Design review of an antibody Fv against a DUF5348 domain-containing protein

The target was a DUF5348 domain-containing protein from Paenibacillaceae.

Target sequence: MKRQKTVIEGRVAYDVENDEWVMYIEDGFVYMGDLYAAVNRRLAAAGEPPLVAGDELEVKLRRAGTG

Starting Fv, numbered sequentially along each chain (H: marks heavy-chain residues, L: light-chain residues, and target residues have no prefix): VH: EVQLVESGGGLVQPGGSLRLSCAASGFTIGSYSAHWVRQAPGKGLEWVASISKSGSKTYYADSVKGRFTISADTSKNTAYLQMNSLRAEDTAVYYCARGGGPRGLAYWGQGTLVTVSS VL: DIQMTQSPSSLSASVGDRVTITCRASQSKYIVVAWYQQKPGKAPKLLIYSNSNLQSGVPSRFSGSRSGTDFTLTISSLQPEDFATYYCQQANSYPKTFGQGTKVEIK

Predicted complex (target, then binder):
Amino acid sequence: MKRQKTVIEGRVAYDVENDEWVMYIEDGFVYMGDLYAAVNRRLAAAGEPPLVAGDELEVKLRRAGTG
Amino acid sequence: EVQLVESGGGLVQPGGSLRLSCAASGFTIGSYSAHWVRQAPGKGLEWVASISKSGSKTYYADSVKGRFTISADTSKNTAYLQMNSLRAEDTAVYYCARGGGPRGLAYWGQGTLVTVSS
Amino acid sequence: DIQMTQSPSSLSASVGDRVTITCRASQSKYIVVAWYQQKPGKAPKLLIYSNSNLQSGVPSRFSGSRSGTDFTLTISSLQPEDFATYYCQQANSYPKTFGQGTKVEIK
């Protein structure tokens, strides 16, 4: 366990019931919404195919500087 | 308010057929998936069938595959379960439920009893 | 297919007791579980979705959690109205199987 649970790890899936892309996380799920399109724009710019079900994403926190 | 009302249950002989209806009100049936869950007398819940909100994908438990067909008619705001080649072990209360994907099944009807007996 | 093994099959407890019901999944990663309460003669009622999210209108004494392949429903202080049968369900892939159920009886 340990030192870096400031990261959300998720697996991309398609929710066929609701016709939406979703990311399953350790403690539930998040509908991707605009994030799906944003990631795919980045992949396309890199010459990569779009997200598919089973792909994994990490969301990392980087704190703003101290004030 | 969201309501689901099942109908079409009854007594049928083995090998017979029944068509169950799930009439929806308070929402449009094509906006959500629909599910059938059954419960034999004194037994637990068993998922039976599901249809995606678009109607393009259907899913069945192995125990009913090839015998049961789930469908939806948006013009009547109703989902259906066509049950063919019925067996005694199909005897159960049949519930319909509105799907929420990962949110589970928050809306259920009150059930309709199907009894398959000689 | 994901199998859900629910335990115990029944239990008796006193009002005020902490009650724990477990479902074990045959796989653990990226699975979501829903928990339902069913009283005799009634349709099931959703309590918890996506492992730990409390459904609207459900008392806060109900909670859900996951540890590895074990998914747990907890009632922190059992009330007389909690006499019921509880089911878990694997809720994010087909077949969406239910656990076998746990009957909770009030002593």

Nothing was measured at the bench, and every structure and effect described here came from a prediction model.

1. H:Tyr59Trp + H:Gly100Tyr + H:Arg103Ile + L:Asn92Leu left predicted affinity about unchanged. H:Trp59 reached Glu17 as well as Val16, and H:Tyr100 turned the glycine's faint contacts into packing against Asn18 and Tyr31, plus a hydrogen bond to Glu20. H:Ile103 and L:Leu92 kept their predecessors' partners, Phe29 and Tyr24, while L:Val32 lost Tyr24. The added contacts brought no net benefit, and the starting Fv remained the template.

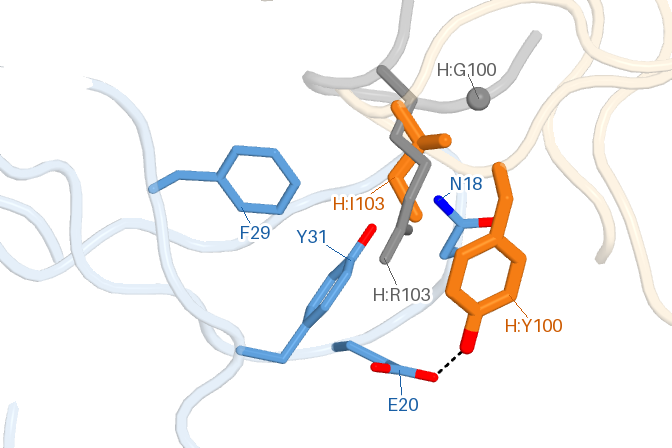
H:Gly100Tyr and H:Arg103Ile are shown with Asn18, Glu20, Phe29 and Tyr31, with old side chains gray, new ones orange and target residues blue. Only one of the repeated predictions is pictured each time, with dashes for its possible hydrogen bonds; some don't hold up in repeat predictions, and the text doesn't count them.

2. H:Ala34Met + L:Lys29Arg + L:Ser50Val was favored by the calculation. L:Arg29 formed a salt bridge with Glu9, where the lysine had no stable partner. L:Val50 covered Gly28 in addition to Phe29, a plausible fit for a small hydrophobic side chain. Neither residue at H:34 engaged the target steadily. Nearby, H:Pro102 gained Asp15 and H:Arg103 loosened from Phe29. No single mutation could be credited, and all three entered the template.

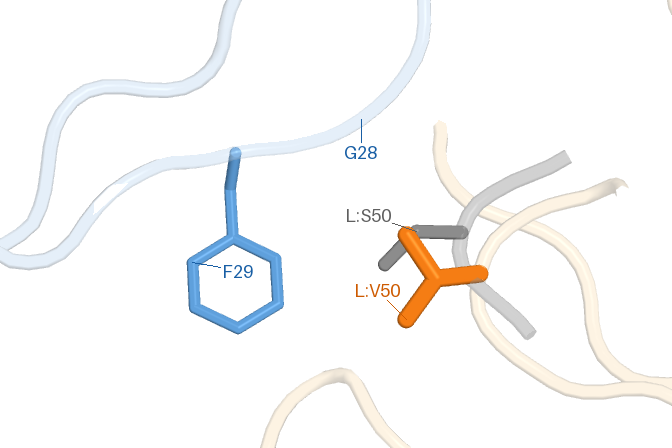
L:Ser50Val is shown beside Gly28 and Phe29.

3. With H:Ser33Val + H:Arg103Leu + L:Tyr30Thr, computed binding went down sharply. The mutant could not be placed reliably on the target, so only the old contacts offered clues. Valine lacked the hydroxyl with which H:Ser33 had bonded to Glu17, and threonine was probably too small to replace a ring spanning Glu9, Gly10, Arg11, Tyr24 and Ile25. H:Arg103 had only grazed the target.

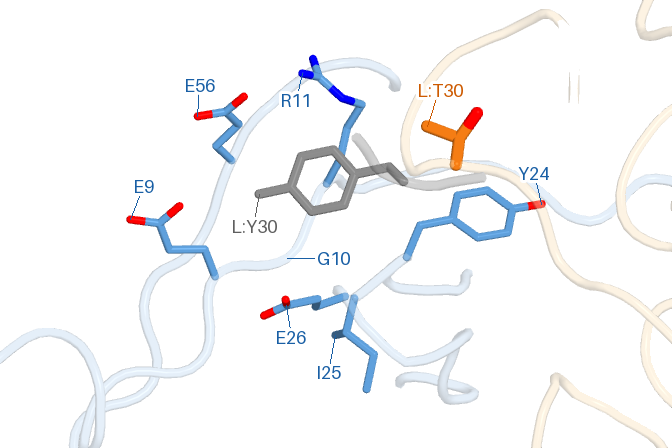
L:Tyr30Thr is shown with Glu9, Gly10, Arg11, Tyr24 and Ile25.

4. H:Gly99Ser + L:Tyr30Gln + L:Tyr94Phe came out behind the template in the prediction. The Fv shifted, and L:Gln30 only brushed Arg11 and its surroundings, giving up the tyrosine's broad contact. H:Ser99 gained a hydrogen bond to Glu17, but L:Phe94, though lying against Val16 and Glu17, could no longer donate one. The backbone bond from H:Gly101 to Glu17 also disappeared. These losses may have outweighed the gain.

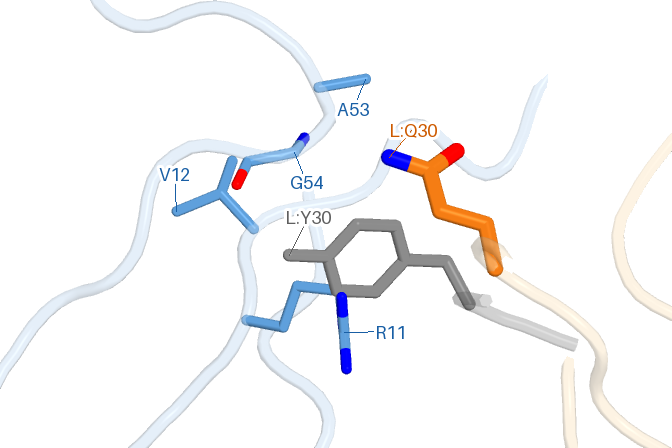
L:Tyr30Gln is shown in an overlay with Arg11, Val12, Ala53 and Gly54.

5. H:Lys53Arg + H:Gly99Arg + H:Pro102Tyr + L:Asn92Leu was strongly disfavored by the calculation, which gave no dependable complex. In the template, H:Lys53 bonded to the Asn18 backbone, H:Gly99 sat close to Glu17, H:Pro102 rested on Asp15, Tyr24 and Phe29, and L:Asn92 met Tyr24. Bulky replacements for glycine and proline may have crowded or reshaped CDR-H3.

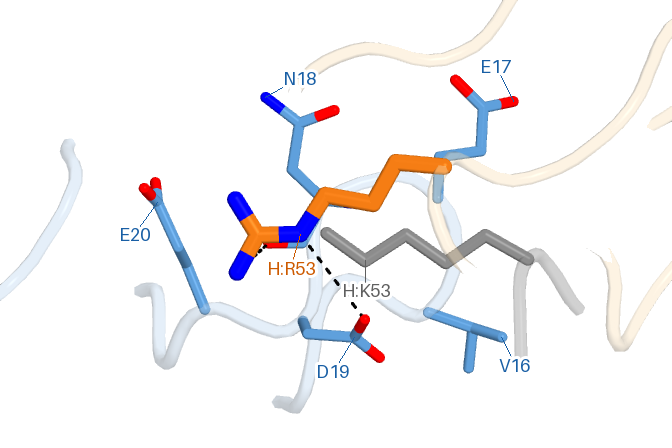
H:Lys53Arg is shown near the target stretch from Val16 to Glu20.

6. Predicted affinity decreased with H:Gly101Leu + L:Tyr30Ile + L:Val50Gln, and the binding geometry became uncertain. Leucine could have strained the backbone through which H:Gly101 bonded to Glu17. Isoleucine removed the ring lying across Gly10, Arg11 and Tyr24, and glutamine put a polar group where valine had covered Gly28 and Phe29. Their separate effects were unresolved.

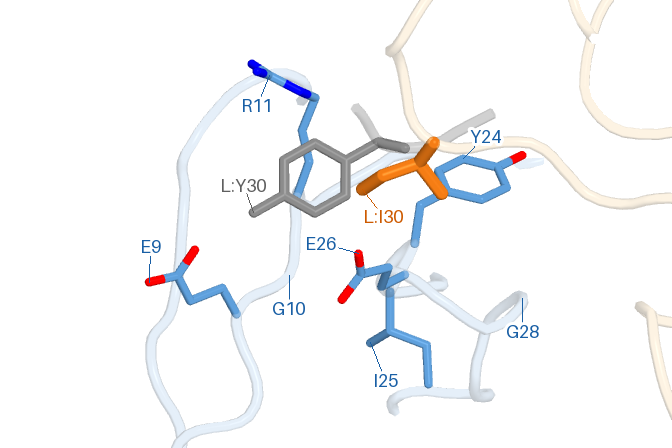
L:Tyr30Ile is shown among Glu9, Gly10, Arg11, Tyr24 and Ile25.

7. H:Ser33Asn + H:Ser52Ile + L:Asn92Val + L:Tyr94Asn was expected to hurt binding badly. No trustworthy arrangement of the complex emerged. H:Ser33 and L:Tyr94 had both offered hydroxyls to Glu17, and asparagine, although a hydrogen-bond donor, probably had unsuitable reach. The other two mutations put branched side chains where H:Ser52 had touched Val16 and L:Asn92 had touched Tyr24.

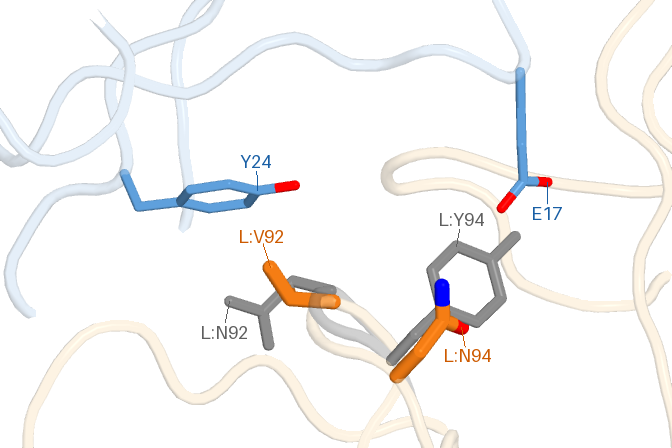
L:Asn92Val and L:Tyr94Asn are shown in an overlay with Glu17 and Tyr24.

8. H:Arg103Tyr increased predicted affinity. The arginine had only skimmed Phe29 and Tyr31, whereas the tyrosine settled against both, although H:Pro102 lost its contact with Asp15. A ring likely suited this aromatic patch better than a flexible, charged chain. The gain belonged to this mutation alone, and it joined the template.

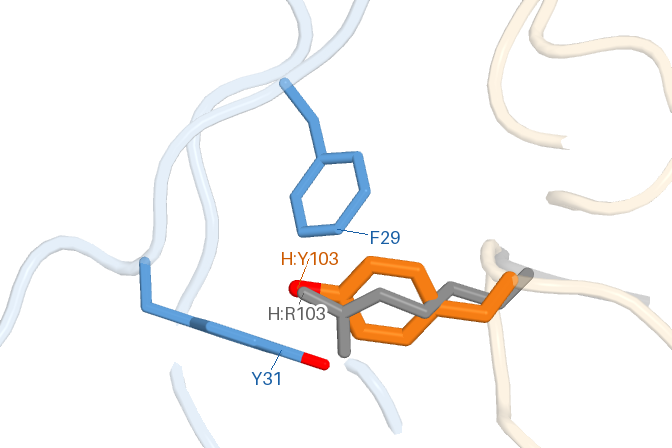
H:Arg103Tyr is shown beside Phe29 and Tyr31.

9. L:Tyr30Leu came out far behind in the prediction. Of the tyrosine's contacts with Gly10, Arg11, Tyr24 and Ile25, leucine kept only Arg11. The Fv moved, and neighboring L:Arg29 lost the salt bridges it made to Glu9 and Glu26 in the template. This isolated change suggested that hydrophobicity was insufficient here, and that a broad, flat ring was needed to span the two target strands.

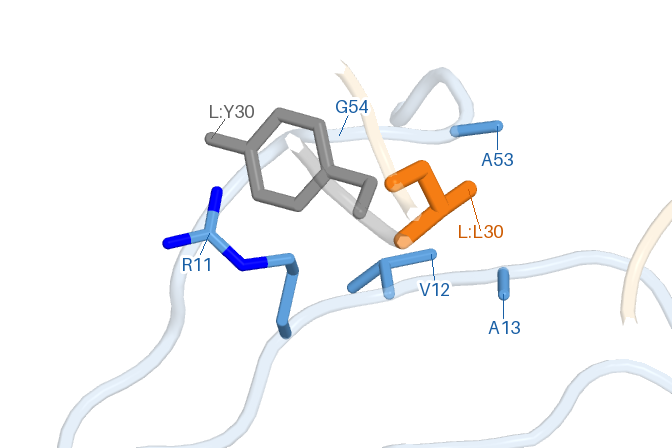
L:Tyr30Leu is shown in an overlay with Arg11, Val12, Ala13, Ala53 and Gly54.

10. For H:Ser33Ala + H:Gly101Asn + L:Tyr30Arg, computed binding fell steeply, and the Fv's position was unresolved. Alanine removed a hydrogen-bond donor to Glu17, while asparagine may have disturbed the H:Gly101 backbone bond to the same residue. Arginine at L:30 gave up the aromatic contact and would have brought positive charge close to Arg11.

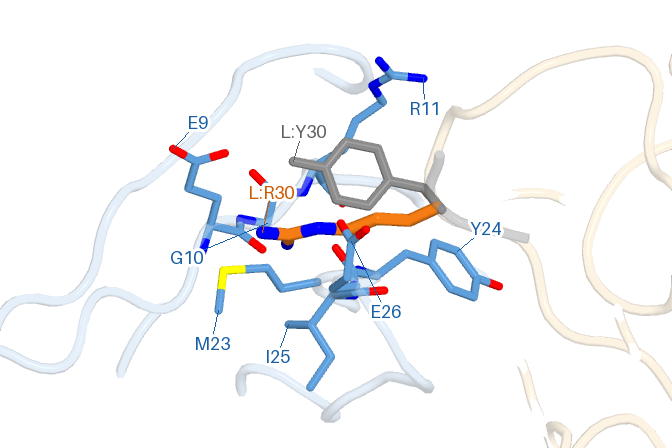
L:Tyr30Arg is shown in an overlay with Glu9, Arg11, Tyr24 and Glu26.

11. The calculation heavily disfavored H:Ser33Arg + H:Ser52Tyr + H:Gly99Tyr and found no convincing placement for it. H:Ser33 had bonded to Glu17, while H:Ser52 and H:Gly99 lay at the edge of contact with Val16 and Glu17, respectively. Three large side chains probably overfilled the space around this target loop, despite arginine's complementary charge.

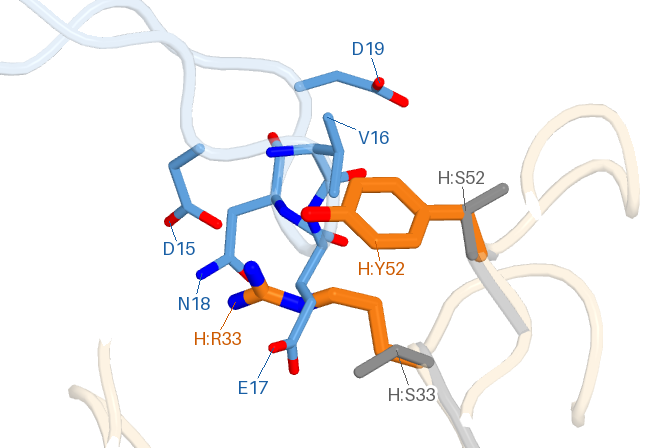
H:Ser33Arg and H:Ser52Tyr are shown in an overlay with Asp15 through Asp19.

12. L:Tyr30Phe + L:Val32Ile + L:Asn92Gln produced a large decrease in predicted affinity. Yet L:Phe30 retained the tyrosine's partners and added Glu9, L:Ile32 still met Tyr24 and Gly28, and L:Gln92 stayed against Tyr24. L:Arg29 lost its salt bridge to Glu26, but the contacts did not explain a drop of this size.

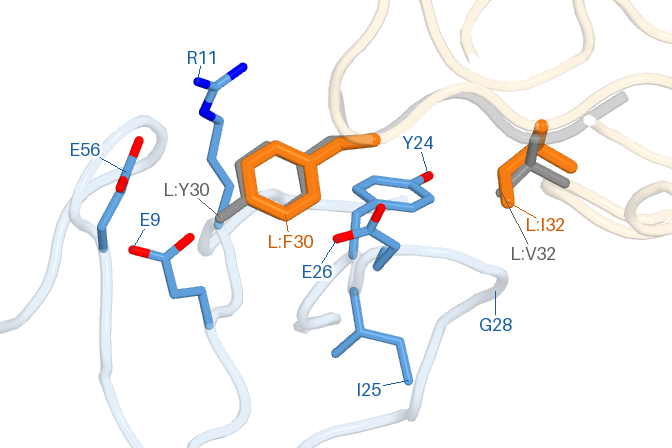
L:Tyr30Phe and L:Val32Ile are shown with Glu9, Arg11, Tyr24, Ile25 and Gly28.

13. With H:Tyr59Thr + H:Gly100Asp + L:Tyr30Phe + L:Lys96Arg, computed binding went up. H:Asp100 hydrogen-bonded to Asn18, which glycine had hardly reached, and L:Phe30 extended the ring's contacts to Glu9 and Glu26. L:Arg96 preserved the salt bridge to Glu17, while H:Thr59 gave up Val16. New backbone hydrogen bonds linked H:Lys53 to Glu17 and L:Ala91 to Tyr24. All four mutations entered the template, with their individual shares unknown. Since phenylalanine was acceptable here, the loss in mutant 12 more likely involved L:Val32Ile or L:Asn92Gln.

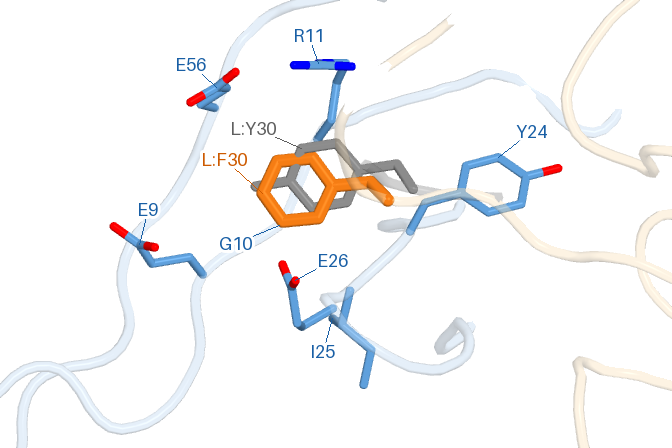
L:Tyr30Phe is shown with Glu9, Gly10, Arg11, Tyr24, Ile25 and Glu26.

14. H:Pro102Thr + L:Gln27Asp + L:Asn92Leu fell far behind the new template in the prediction. H:Thr102 lost the proline's hold on Tyr24 and Phe29. L:Leu92 touched both rings but lacked the asparagine's backbone bond to Tyr24, and L:Asp27 lost a marginal contact with Arg11. As the Fv shifted it made some new bonds, but H:Asp100 parted from Asn18, H:Gly101 from Glu17 and L:Arg29 from Glu9.

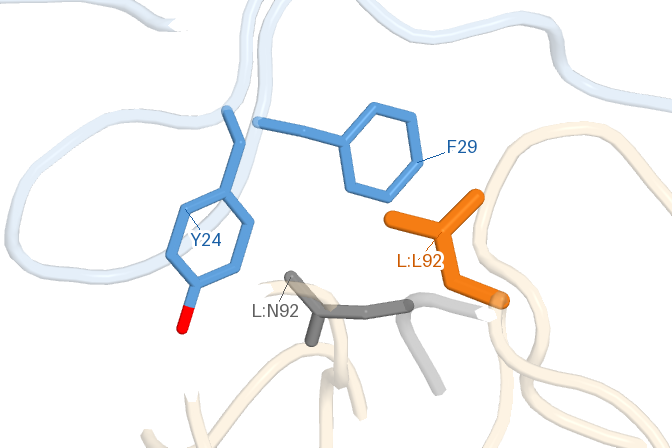
L:Asn92Leu is shown beside Tyr24 and Phe29.

15. H:Ser33Gln + H:Ser52Gly + L:Arg29Ala + L:Ala91Leu was expected to hurt severely. H:Gln33 touched Glu17 without the serine's hydrogen bond, and H:Gly52 no longer reached it. L:Ala29 traded salt bridges with Glu9 and Glu26 for a backbone bond to Arg11. L:Leu91 kept its backbone bond to Tyr24, but L:Asn92 lost its own. Poorer pairing with the three glutamates was a plausible cause.

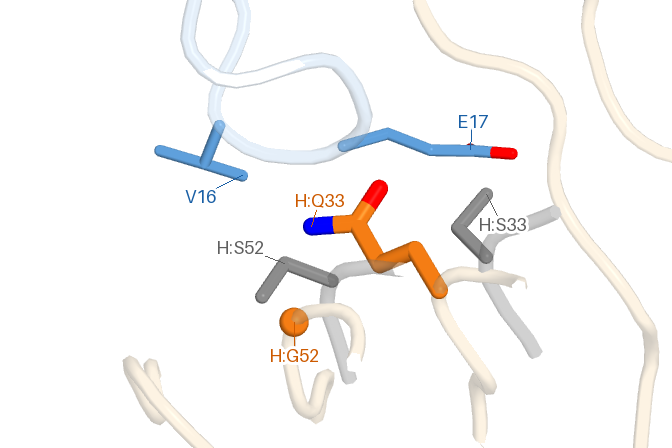
H:Ser33Gln and H:Ser52Gly are shown with Val16 and Glu17.

16. H:Pro102Thr alone greatly decreased predicted affinity. Threonine left Tyr24 and only grazed Phe29. The H:Gly101 backbone switched from Glu17 to Tyr31 and H:Asp100 lost Asn18, as in mutant 14, and new contacts between H:Tyr103 and Asp15 did not compensate. Proline therefore seemed both to fit against the target's rings and to hold CDR-H3 in shape for its neighbors' hydrogen bonds.

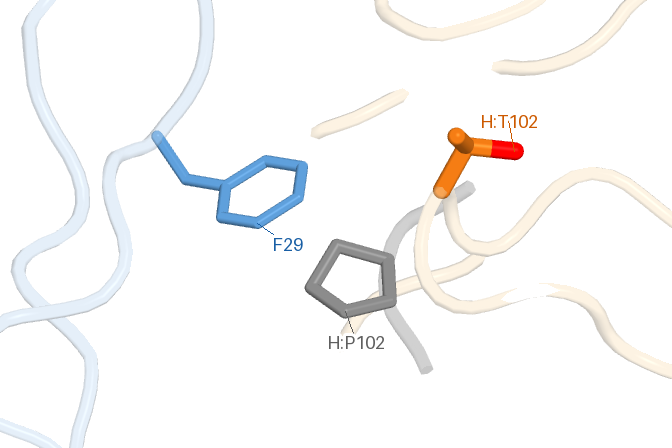
H:Pro102Thr is shown in an overlay with Phe29.

The best design was mutant 13, which carried H:Ala34Met + H:Tyr59Thr + H:Gly100Asp + H:Arg103Tyr + L:Lys29Arg + L:Tyr30Phe + L:Ser50Val + L:Lys96Arg. It came out far ahead of the starting Fv in the prediction, and its interface was modelled with confidence.

Final Fv: VH: EVQLVESGGGLVQPGGSLRLSCAASGFTIGSYSMHWVRQAPGKGLEWVASISKSGSKTTYADSVKGRFTISADTSKNTAYLQMNSLRAEDTAVYYCARGDGPYGLAYWGQGTLVTVSS VL: DIQMTQSPSSLSASVGDRVTITCRASQSRFIVVAWYQQKPGKAPKLLIYVNSNLQSGVPSRFSGSRSGTDFTLTISSLQPEDFATYYCQQANSYPRTFGQGTKVEIK

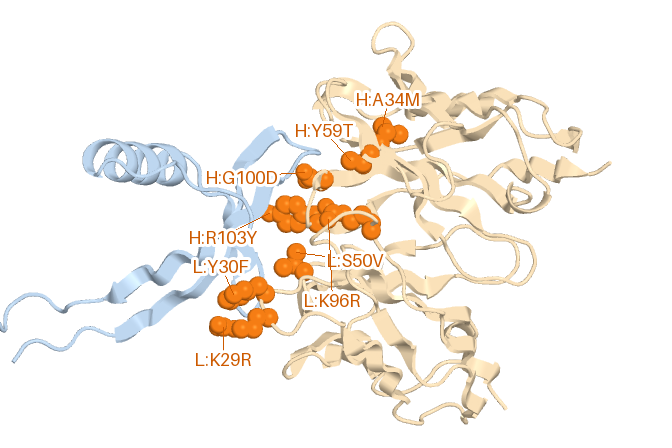
The whole final complex is shown with the target pale blue, the binder pale orange and side chains that differ from the start as orange spheres.

The predictions favored a binder that surrounded Glu17 with hydrogen-bond donors and positive charge: H:Ser33, H:His35, L:Tyr94, the backbone of H:Gly101 and a basic residue at L:96. Beside these, H:Asp100 paired with Asn18. The target's aromatic patch was best served by proline at H:102 and tyrosine at H:103, and the strand surface around Gly10 and Tyr24 by tyrosine or phenylalanine at L:30. Single mutations established the importance of those three positions. Support for L:Arg29 near Glu9 and Glu26, and for L:Val50 over Gly28 and Phe29, came only from combinations.

The calculations argued most directly against losing the ring at L:30 or the proline at H:102. With less certainty, they also argued against replacing H:Ser33, adding bulk at H:52, H:99 or H:101, and enlarging L:32 and L:92 together. Overall, they favored compact residues and well-placed donors around the Glu17 loop, with rings lying against the neighboring strands.